Target: MmcQ/YjbR family DNA-binding protein, from Bacteria
Target sequence: MDKQQLLDYCLMKPGSEQDYQSDWQADRVRVAEKMFALIGEAYGRPVISLKCGIELAEQLRDRHAEIIPGYYLNKAHWNSVYLDGALPDSQFYQLIDISYQLVVAGLSKKKRQELGI
Starting binder: MEKELLEALKNAKNPEEFHEALFRFALEMMEKYSDFSEEEKEIVEELAEEIVKENGLDPAELRRIFSMTMYDVKMNFDDYLQ

The predicted pose of the binder on its target:
């Protein structure tokens, strides 16, 4: 999986903004100031960290060696996914969609209206 | 309780133990006080530097853990309080 392809896909999400966090050595993608994707490194390997519902997150980790508990994030609510593994590109996009929708669902109705979402 | 959480920080022997201890401490501070003061952040940063020297942990990695953990808890603590 290519890092720039993941960033490009994240930035197609309505209201998304990207910045680089030097202390984290990672690209952060946010909607309404809330992070839904972080592209950095875990255990010397490139990862994308994404929010997921607790139950689905556990199922994904059980089924896929490439999916680990969120690296330096909440281990129940975040997964980190190795970019250099065997996970298909389409599944990365699905996981990004899930993370984005979870964060958006947590926004106020007013904030969602302001963003046209 | 805050003392027990700070004790866990002081006793962290690897980056993952440090992250876990810091997460619990940060969550407790958000739950009780609804924010972190800049003074509290500085205190925890100083403790992290001492832990580096006592346990041989990488200072850059601890700064990364510290910065990420504080952000994660501050931005998401409503979801994490269960």

Every effect described here comes from a structure prediction model's own scoring of the interface; the structures are computed too, and nothing has been measured.

## Variant 1

P15->Y/H19->I/M68->F/D72->V, made on the starting design, ranks far lower than it. In the starting design, the binder's H19 (helix 2) hydrogen-bonds to the backbone of the target's Y72 and packs against Y72 and L73. On helix 4, M68 covers W24, Y72 and L73, while D72 packs on L73 and bonds to the backbone of N74. P15 only grazes Y72. The model finds no reliable placement for the variant, so there are no new contacts to compare. Isoleucine and valine cannot make the side-chain hydrogen bonds of H19 and D72, which may contribute, but the four mutations are not separated. The starting design remains the lead.

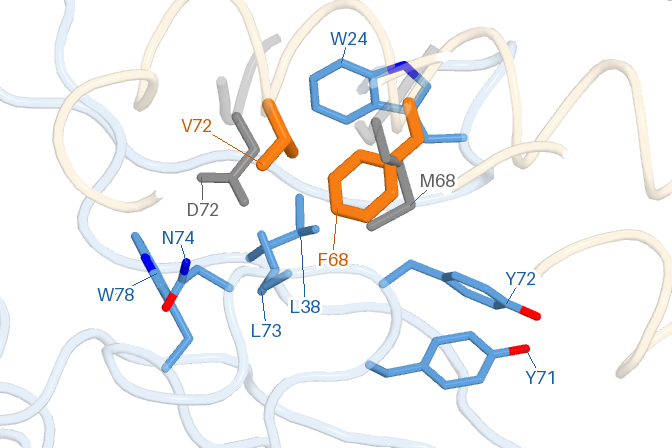
Close-up of M68->F/D72->V, with the old side chains gray, the new ones orange and target residues including W24, Y72, L73 and N74 blue. Dashes in these pictures mark polar contacts in a single prediction; the discussion ignores those that don't recur across predictions.

## Variant 2

With R64->M/D72->E/N76->S/D79->E, all on helix 4, the design ranks far lower than the current lead. R64 had hydrogen-bonded to the backbone of the target's W24 and E41; M64 still packs on W24 and Y72, and adds D23, but those bonds are gone. E72 loses L73 and N74, S76 no longer holds K51, and E79 gives up the salt bridge D79 made with K51. Elsewhere, Y80 loses its bond to W78, although P15 now packs on Y72. The likely reason is that lost polar contacts outweigh the added packing. The lead is unchanged.

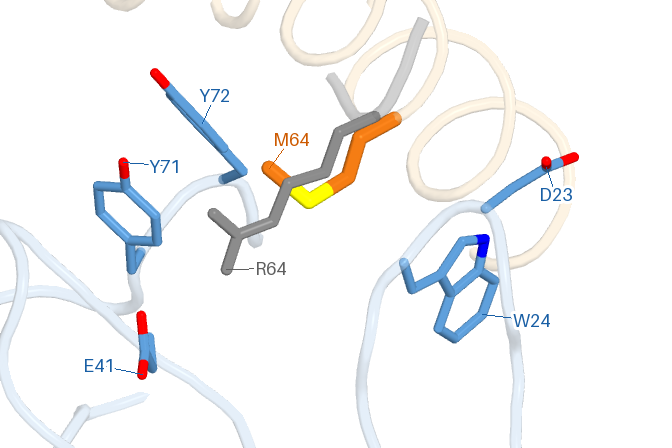
Close-up of R64->M, with target residues D23, W24, E41, Y71 and Y72.

## Variant 3

The next set is P15->K/E61->L/R64->L/D79->E, and it too ranks far lower than the lead. E61, on helix 4, hydrogen-bonds to the target's Y71 and Y72, and R64 reaches the backbone of W24 and E41. Leucine can do neither job with its side chain, so a loss of polar contacts is a reasonable inference. No trustworthy pose emerges, however, and the shares of K15 and E79 are unknown. None of these mutations is kept.

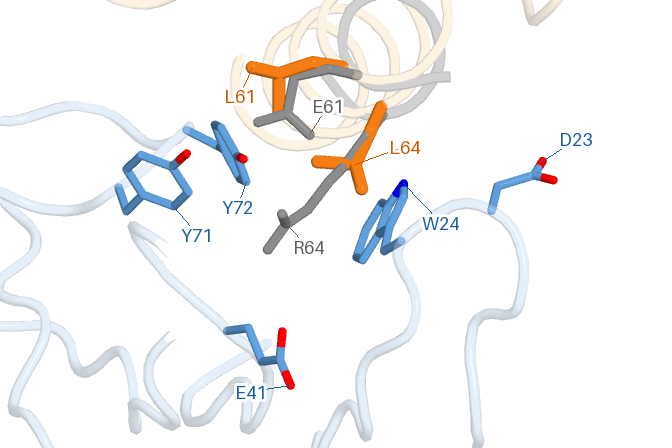
Close-up of R64->L/E61->L, with target residues D23, W24, E41, Y71 and Y72.

## Variant 4

E16->Q/D72->L/Y80->F ranks far lower than the current lead. In the lead, E16 (helix 2) hydrogen-bonds to the target's Y43, D72 holds the backbone of N74, and Y80, on helix 4, packs on N74 and H77 while bonding to W78. Phenylalanine keeps the ring of Y80 but lacks the hydroxyl, and leucine has no polar group to replace D72's. Either loss could matter; the model gives no dependable pose to show which. The starting design still leads.

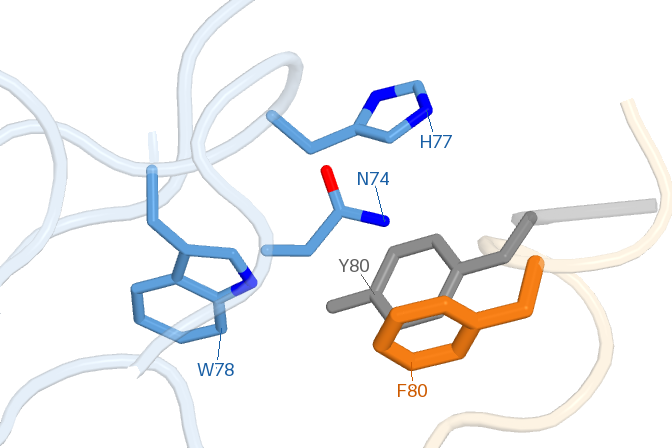
Close-up of Y80->F, with target residues N74, H77 and W78.

## Variant 5

K53->A/T69->A/Y71->F/Y80->F ranks far lower than the lead. K53 (helix 3) has no lasting contact with the target and T69 (helix 4) only brushes Y72. The two tyrosines do more: Y71 packs on W24, R28 and M35 and bonds to the backbone of E33, while Y80 contacts N74, H77 and W78. Both mutations leave an aromatic ring and remove a hydroxyl, so the lost polarity is a plausible cause. With no confident placement, that stays an inference, and the lead stands.

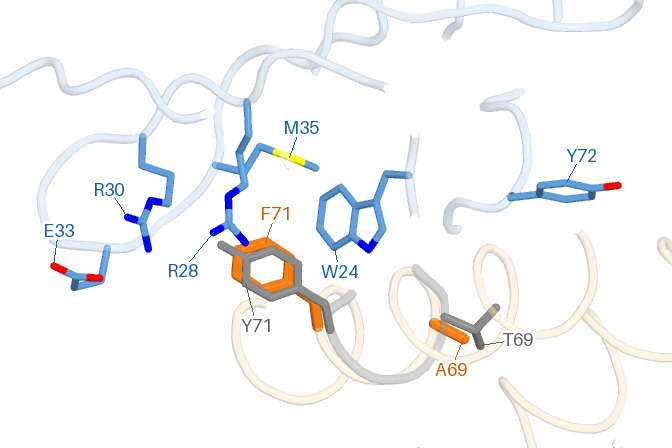
Close-up of Y71->F/T69->A, with target residues including W24, R28, E33, M35 and Y72.

## Variant 6

E16->D/R64->K/M75->E ranks higher than the current lead. D16 keeps the hydrogen bond to the target's Y43 and now packs on it as well. K64 still packs on W24 and Y72, though without R64's bonds to the backbone of W24 and E41. At position 75 on helix 4, the binder's backbone keeps its bond to K34, while the new glutamate side chain packs on K34 and bonds to the backbone of M35. Placing a negative charge beside a lysine probably helps, but the gain belongs to all three together. They are carried forward as the new lead.

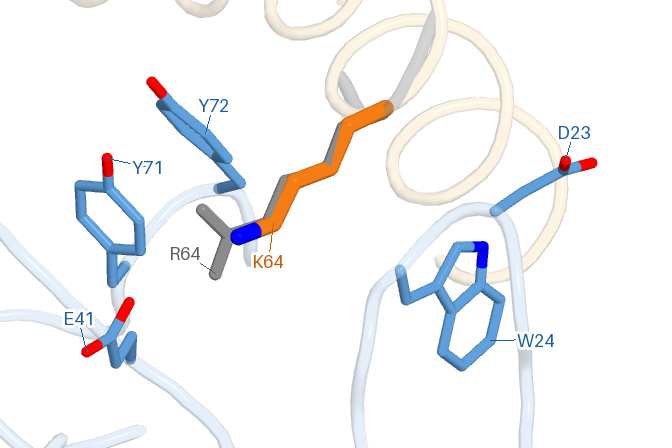
Close-up of R64->K, with target residues D23, W24, E41, Y71 and Y72.

## Variant 7

K64->Y/I65->L/M68->R/D79->E, again all on helix 4, ranks lower than the current lead, though not by the widest margin. Many local contacts grow: Y64 bonds to the backbone of the target's W24, R68 adds L38 and the backbone of Y71, and E79 forms a salt bridge with K51 and packs on H77. L65 still packs on Y72, as I65 did, and R63 gains D23. Against that, D16 stops packing on Y43, H19 loses its bond to the backbone of Y72, and E61 no longer packs on Y72. The contact changes point both ways and do not settle the result. The lead stays.

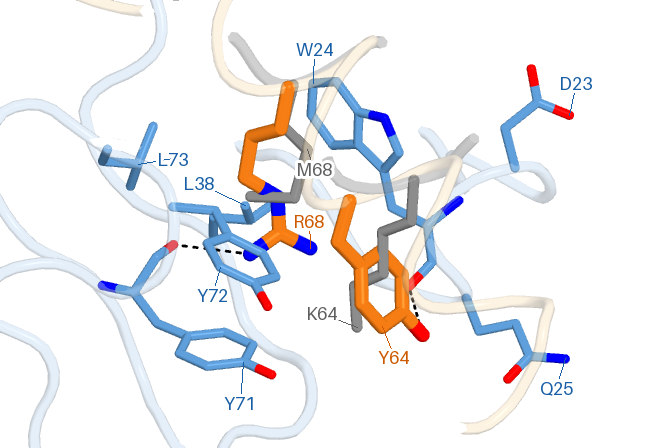
Close-up of M68->R/K64->Y, with target residues including D23, W24, L38, Y72 and L73.

## Variant 8

H19->F/E20->D/E45->K ranks far lower than the lead. Positions 20 and 45 have no steady contact before or after. H19, however, held the target's Y72 and L73, and F19 holds nothing. D16 also loses Y43, and F23 (helix 2) loses N74. New contacts from T69, D79 and Y80 do not make up for this in the ranking. Phenylalanine cannot repeat histidine's hydrogen bond, but it could pack, so side-chain chemistry alone does not explain why the helix 2 contacts disappear. H19 is retained.

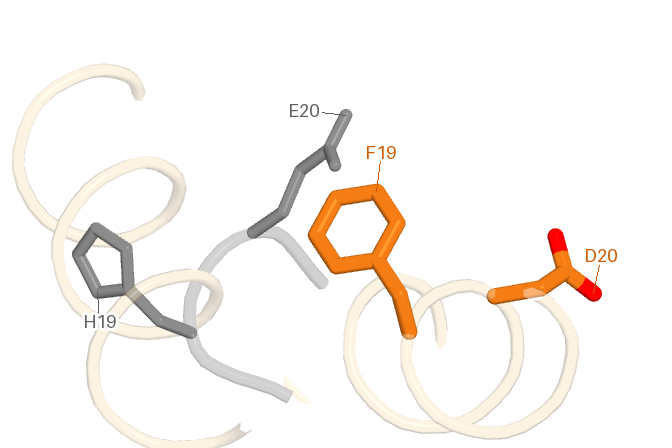
Close-up of H19->F/E20->D, with the old binder laid onto the new pose and no target residue close enough to be drawn.

## Variant 9

When D16->F/E61->I/M68->L/E75->D are combined, the design ranks far lower than the current lead. Three of these positions lose or shorten an acid: D16 bonds to the target's Y43, E61 to Y71 and Y72, and E75 sits against K34. The fourth, M68, packs on W24, Y72 and L73. Phenylalanine and isoleucine cannot replace the acids' hydrogen bonds, which may be part of the problem. No confident pose is available to test that, and the lead is unchanged.

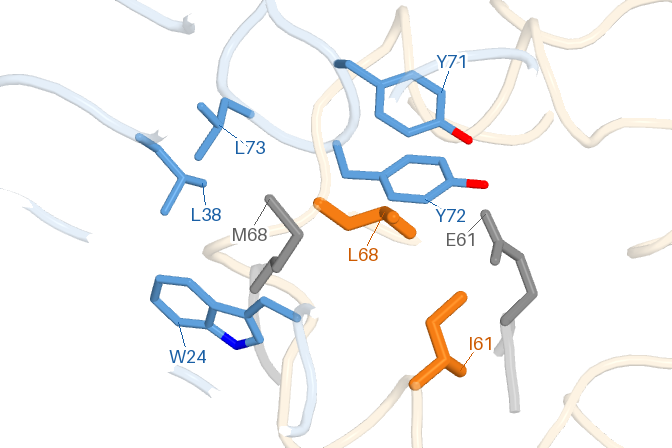
Close-up of M68->L/E61->I, with the variant laid onto the earlier design's pose and target residues W24, L38, Y71, Y72 and L73.

## Variant 10

P15->V/D16->E/E75->R/Y80->L ranks far lower than the lead. D16->E restores the starting residue. E75->R reverses the charge next to the target's K34, and Y80->L removes both the ring that packs on N74 and H77 and the hydroxyl group. Repulsion between arginine and K34 is one likely contributor. Since the model cannot place this variant reliably, the four mutations cannot be told apart. None is adopted.

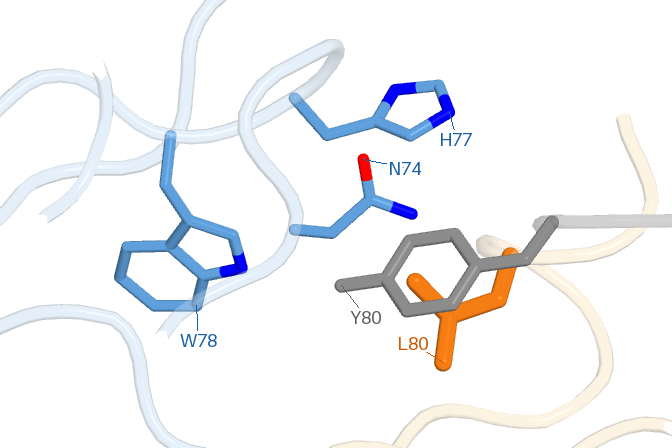
Close-up of Y80->L, with target residues N74, H77 and W78.

## Variant 11

M1->P/K3->E/E31->K ranks higher than the current lead. M1 is in the loop at the start of the binder, K3 is on helix 1 and E31 on helix 2. None has a steady contact with the target, either before or after the change, so the contacts do not explain the gain. All three mutations are carried forward together, and this variant becomes the lead.

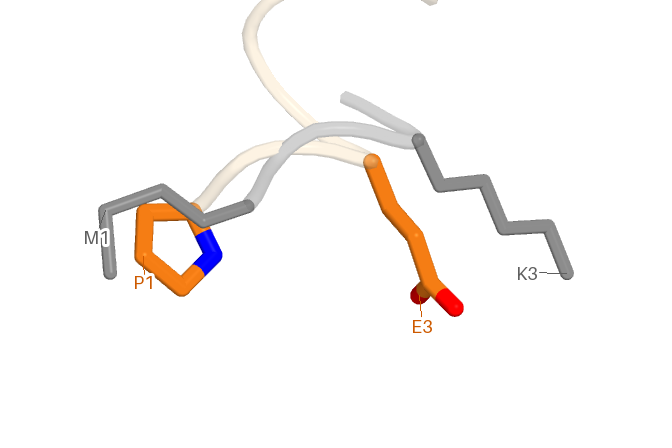
Close-up of M1->P/K3->E, with no target residue close enough to be drawn.

## Variant 12

D16->S/H19->F/E61->H ranks far lower than the lead. S16 and F19 have no steady contact with the target, so the links to Y43, Y72 and L73 from helix 2 are lost. H61 only grazes Y72, where E61 had bonded to both Y71 and Y72. F23 also loses N74, E75 its bond to the backbone of M35, and Y80 its packing on H77; D79 gains H77. Replacing two acids with residues that lack their negative charge probably weakens the polar contacts, though the three mutations act together. The lead holds.

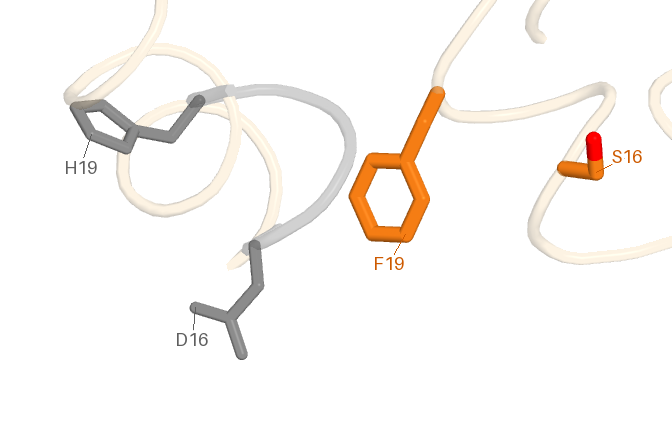
Close-up of H19->F/D16->S, with the old binder laid onto the new pose and no target residue close enough to be drawn.

## Variant 13

S67->F/M68->H/E75->H ranks far lower than the current lead. On helix 4, S67's hydrogen bond to the target's W24 gives way to F67 packing on D23 and W24. H68 keeps W24 and Y72 but loses L73. H75 keeps only the backbone bond to K34. D16 also loses its bond to Y43, while Y71 gains one to the backbone of E33. The loss of E75's negative charge beside K34 is a plausible factor, not an isolated one. The lead does not change.

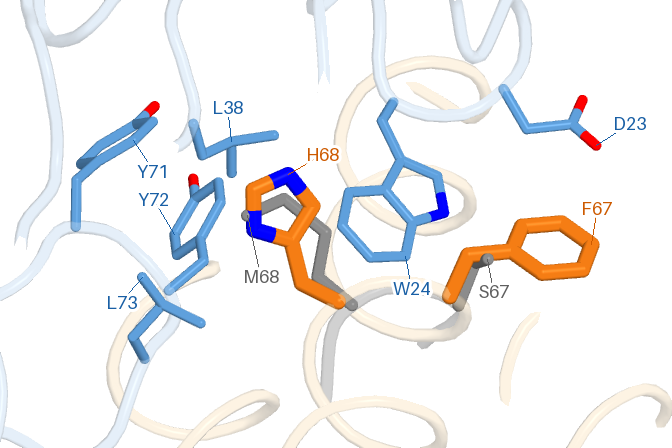
Close-up of M68->H/S67->F, with target residues including D23, W24, Y72 and L73.

## Variant 14

H19->F/L27->F/K32->R/K74->Q ranks higher than the lead. H19 had bonded to the backbone of the target's Y72 and L73 and packed on both; F19 gives up the bonds, keeps the packing and adds K75. Positions 27 and 32 on helix 2, and 74 on helix 4, have no steady target contact before or after. Y71 stops packing on R28. An aromatic ring suits a surface that includes Y72, which may help, but the other three mutations could also contribute. All four are carried forward in the new lead.

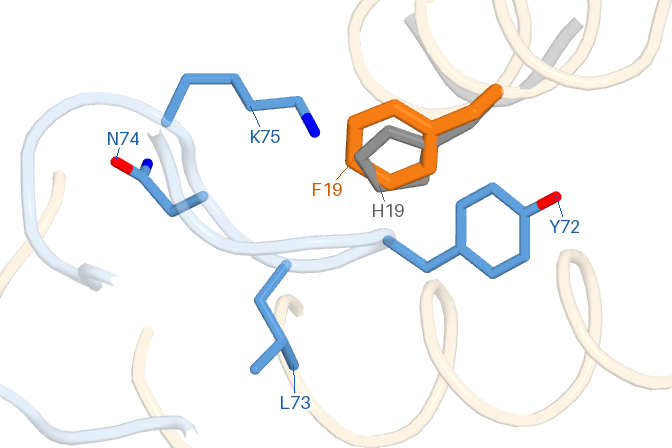
Close-up of H19->F, with target residues Y72, L73, N74 and K75.

## Variant 15

F23->T/E61->M/E75->R/N76->D ranks far lower than the current lead. F23 packs on the target's N74, E61 bonds to Y71 and Y72, E75 sits against K34, and N76 (helix 4) bonds to K51. Threonine is much smaller than phenylalanine, methionine drops the acid, and arginine puts a positive charge near K34. Any of these could hurt. The model offers no firm pose, so the cause stays open and the lead stands.

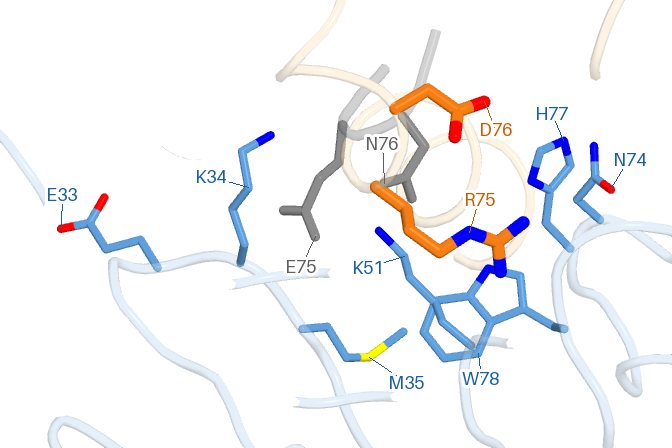
Close-up of E75->R/N76->D, with the variant laid onto the earlier design's pose and target residues including K34, M35, K51 and W78.

## Variant 16

F23->Y/E75->D/N76->Y ranks far lower than the lead, even though several contacts improve. Y23 adds a hydrogen bond to the target's N74, D75 forms salt bridges with K34 and K51, D79 forms one with K34, and E20 packs on K75. But Y76 trades N76's bond to K51 for packing on H77, and Y80 loses N74, H77 and W78 altogether. The bulkier Y76 may be taking Y80's place at H77. The lead is kept.

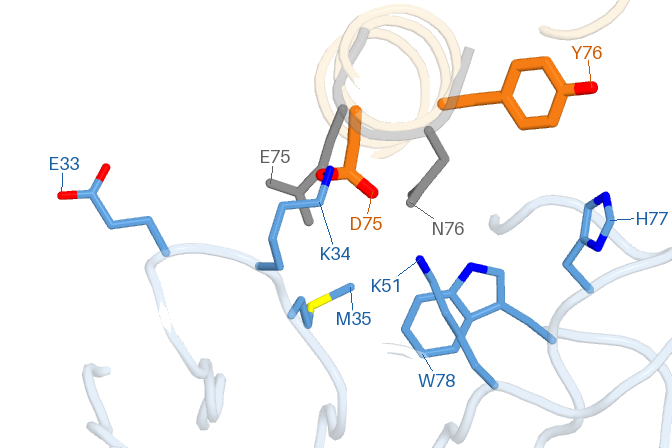
Close-up of E75->D/N76->Y, with target residues including K34, K51, H77 and W78.

## Variant 17

M68->L/D72->N/E75->K ranks far lower than the current lead. L68 keeps the target's W24 but loses Y72 and L73. D72 had packed on L73 and bonded to W78 and the backbone of N74; N72 merely skims L73. K75 retains the backbone bond to K34 and nothing more. N76 loses K51, and Y80 its bond to W78. Lysine facing K34 brings like charges together, a probable contributor among three. No mutation is carried forward.

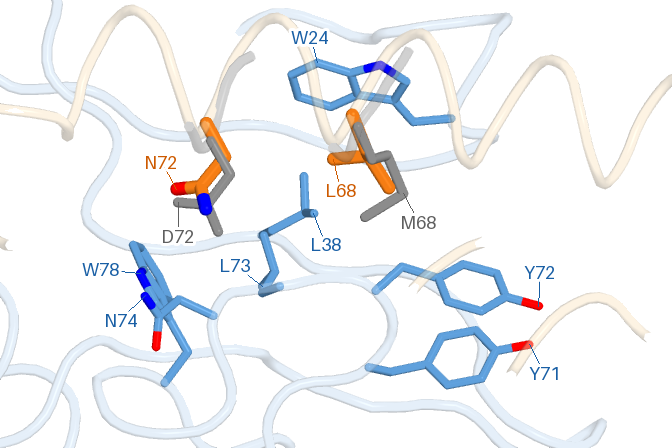
Close-up of M68->L/D72->N, with target residues including W24, Y72, L73, N74 and W78.

## The best design

The best design overall is variant 14, which also contains the mutations from variants 6 and 11. It ranks far higher than the starting design, and its predicted interface is confident.

Final binder: PEEELLEALKNAKNPDEFFEALFRFAFEMMKRYSDFSEEEKEIVEELAEEIVKENGLDPAELRKIFSMTMYDVQENFDDYLQ

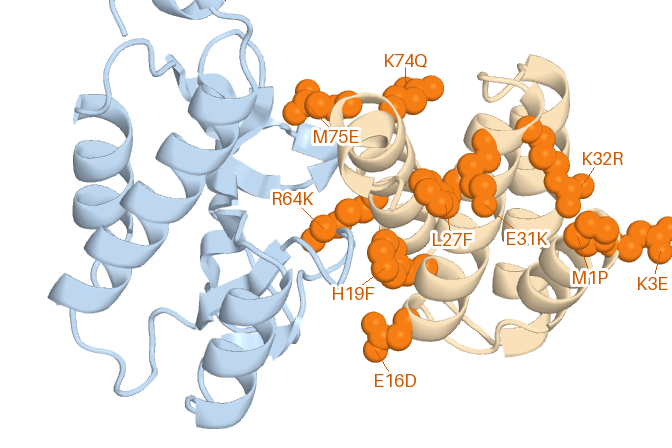
The whole final complex, with the target pale blue, the binder pale orange and the side chains that differ from the start shown as orange spheres.

## What this target wants from a binder

The predictions favor a binder that lays helix 4 along the target's W24, K34 and Y71 to W78, with helix 2 covering Y43 and Y72 to K75. Most mutations were tried in groups, so these are leanings rather than rules.

On helix 4, position 75 favors glutamate beside K34. Arginine, lysine, histidine and even aspartate appear only in variants that rank far lower. E61 and D72 are best left as acids with hydrogen bonds to make; no replacement at either ranks higher. M68 suits the patch of W24, Y72 and L73, and neither other hydrophobic residues nor polar ones improve on it in the combinations tried. Y71 and Y80 should stay tyrosine, with both ring and hydroxyl, and N76 should stay asparagine to reach K51. Position 64 accepts lysine in a higher-ranking group, while methionine, leucine and tyrosine all sit in lower-ranking ones.

On helix 2, a short acid at 16 suits Y43, and phenylalanine at 23 suits N74. Position 19 depends on context: phenylalanine features in two variants that rank far lower and in the best design.

What to avoid is positive charge near K34, loss of the acids that hydrogen-bond to the target, and bulk at 76 that may disturb Y80. Extra contacts alone are a poor guide, as variants 7 and 16 show. Changes away from the interface can accompany a higher rank, for reasons the contacts do not reveal.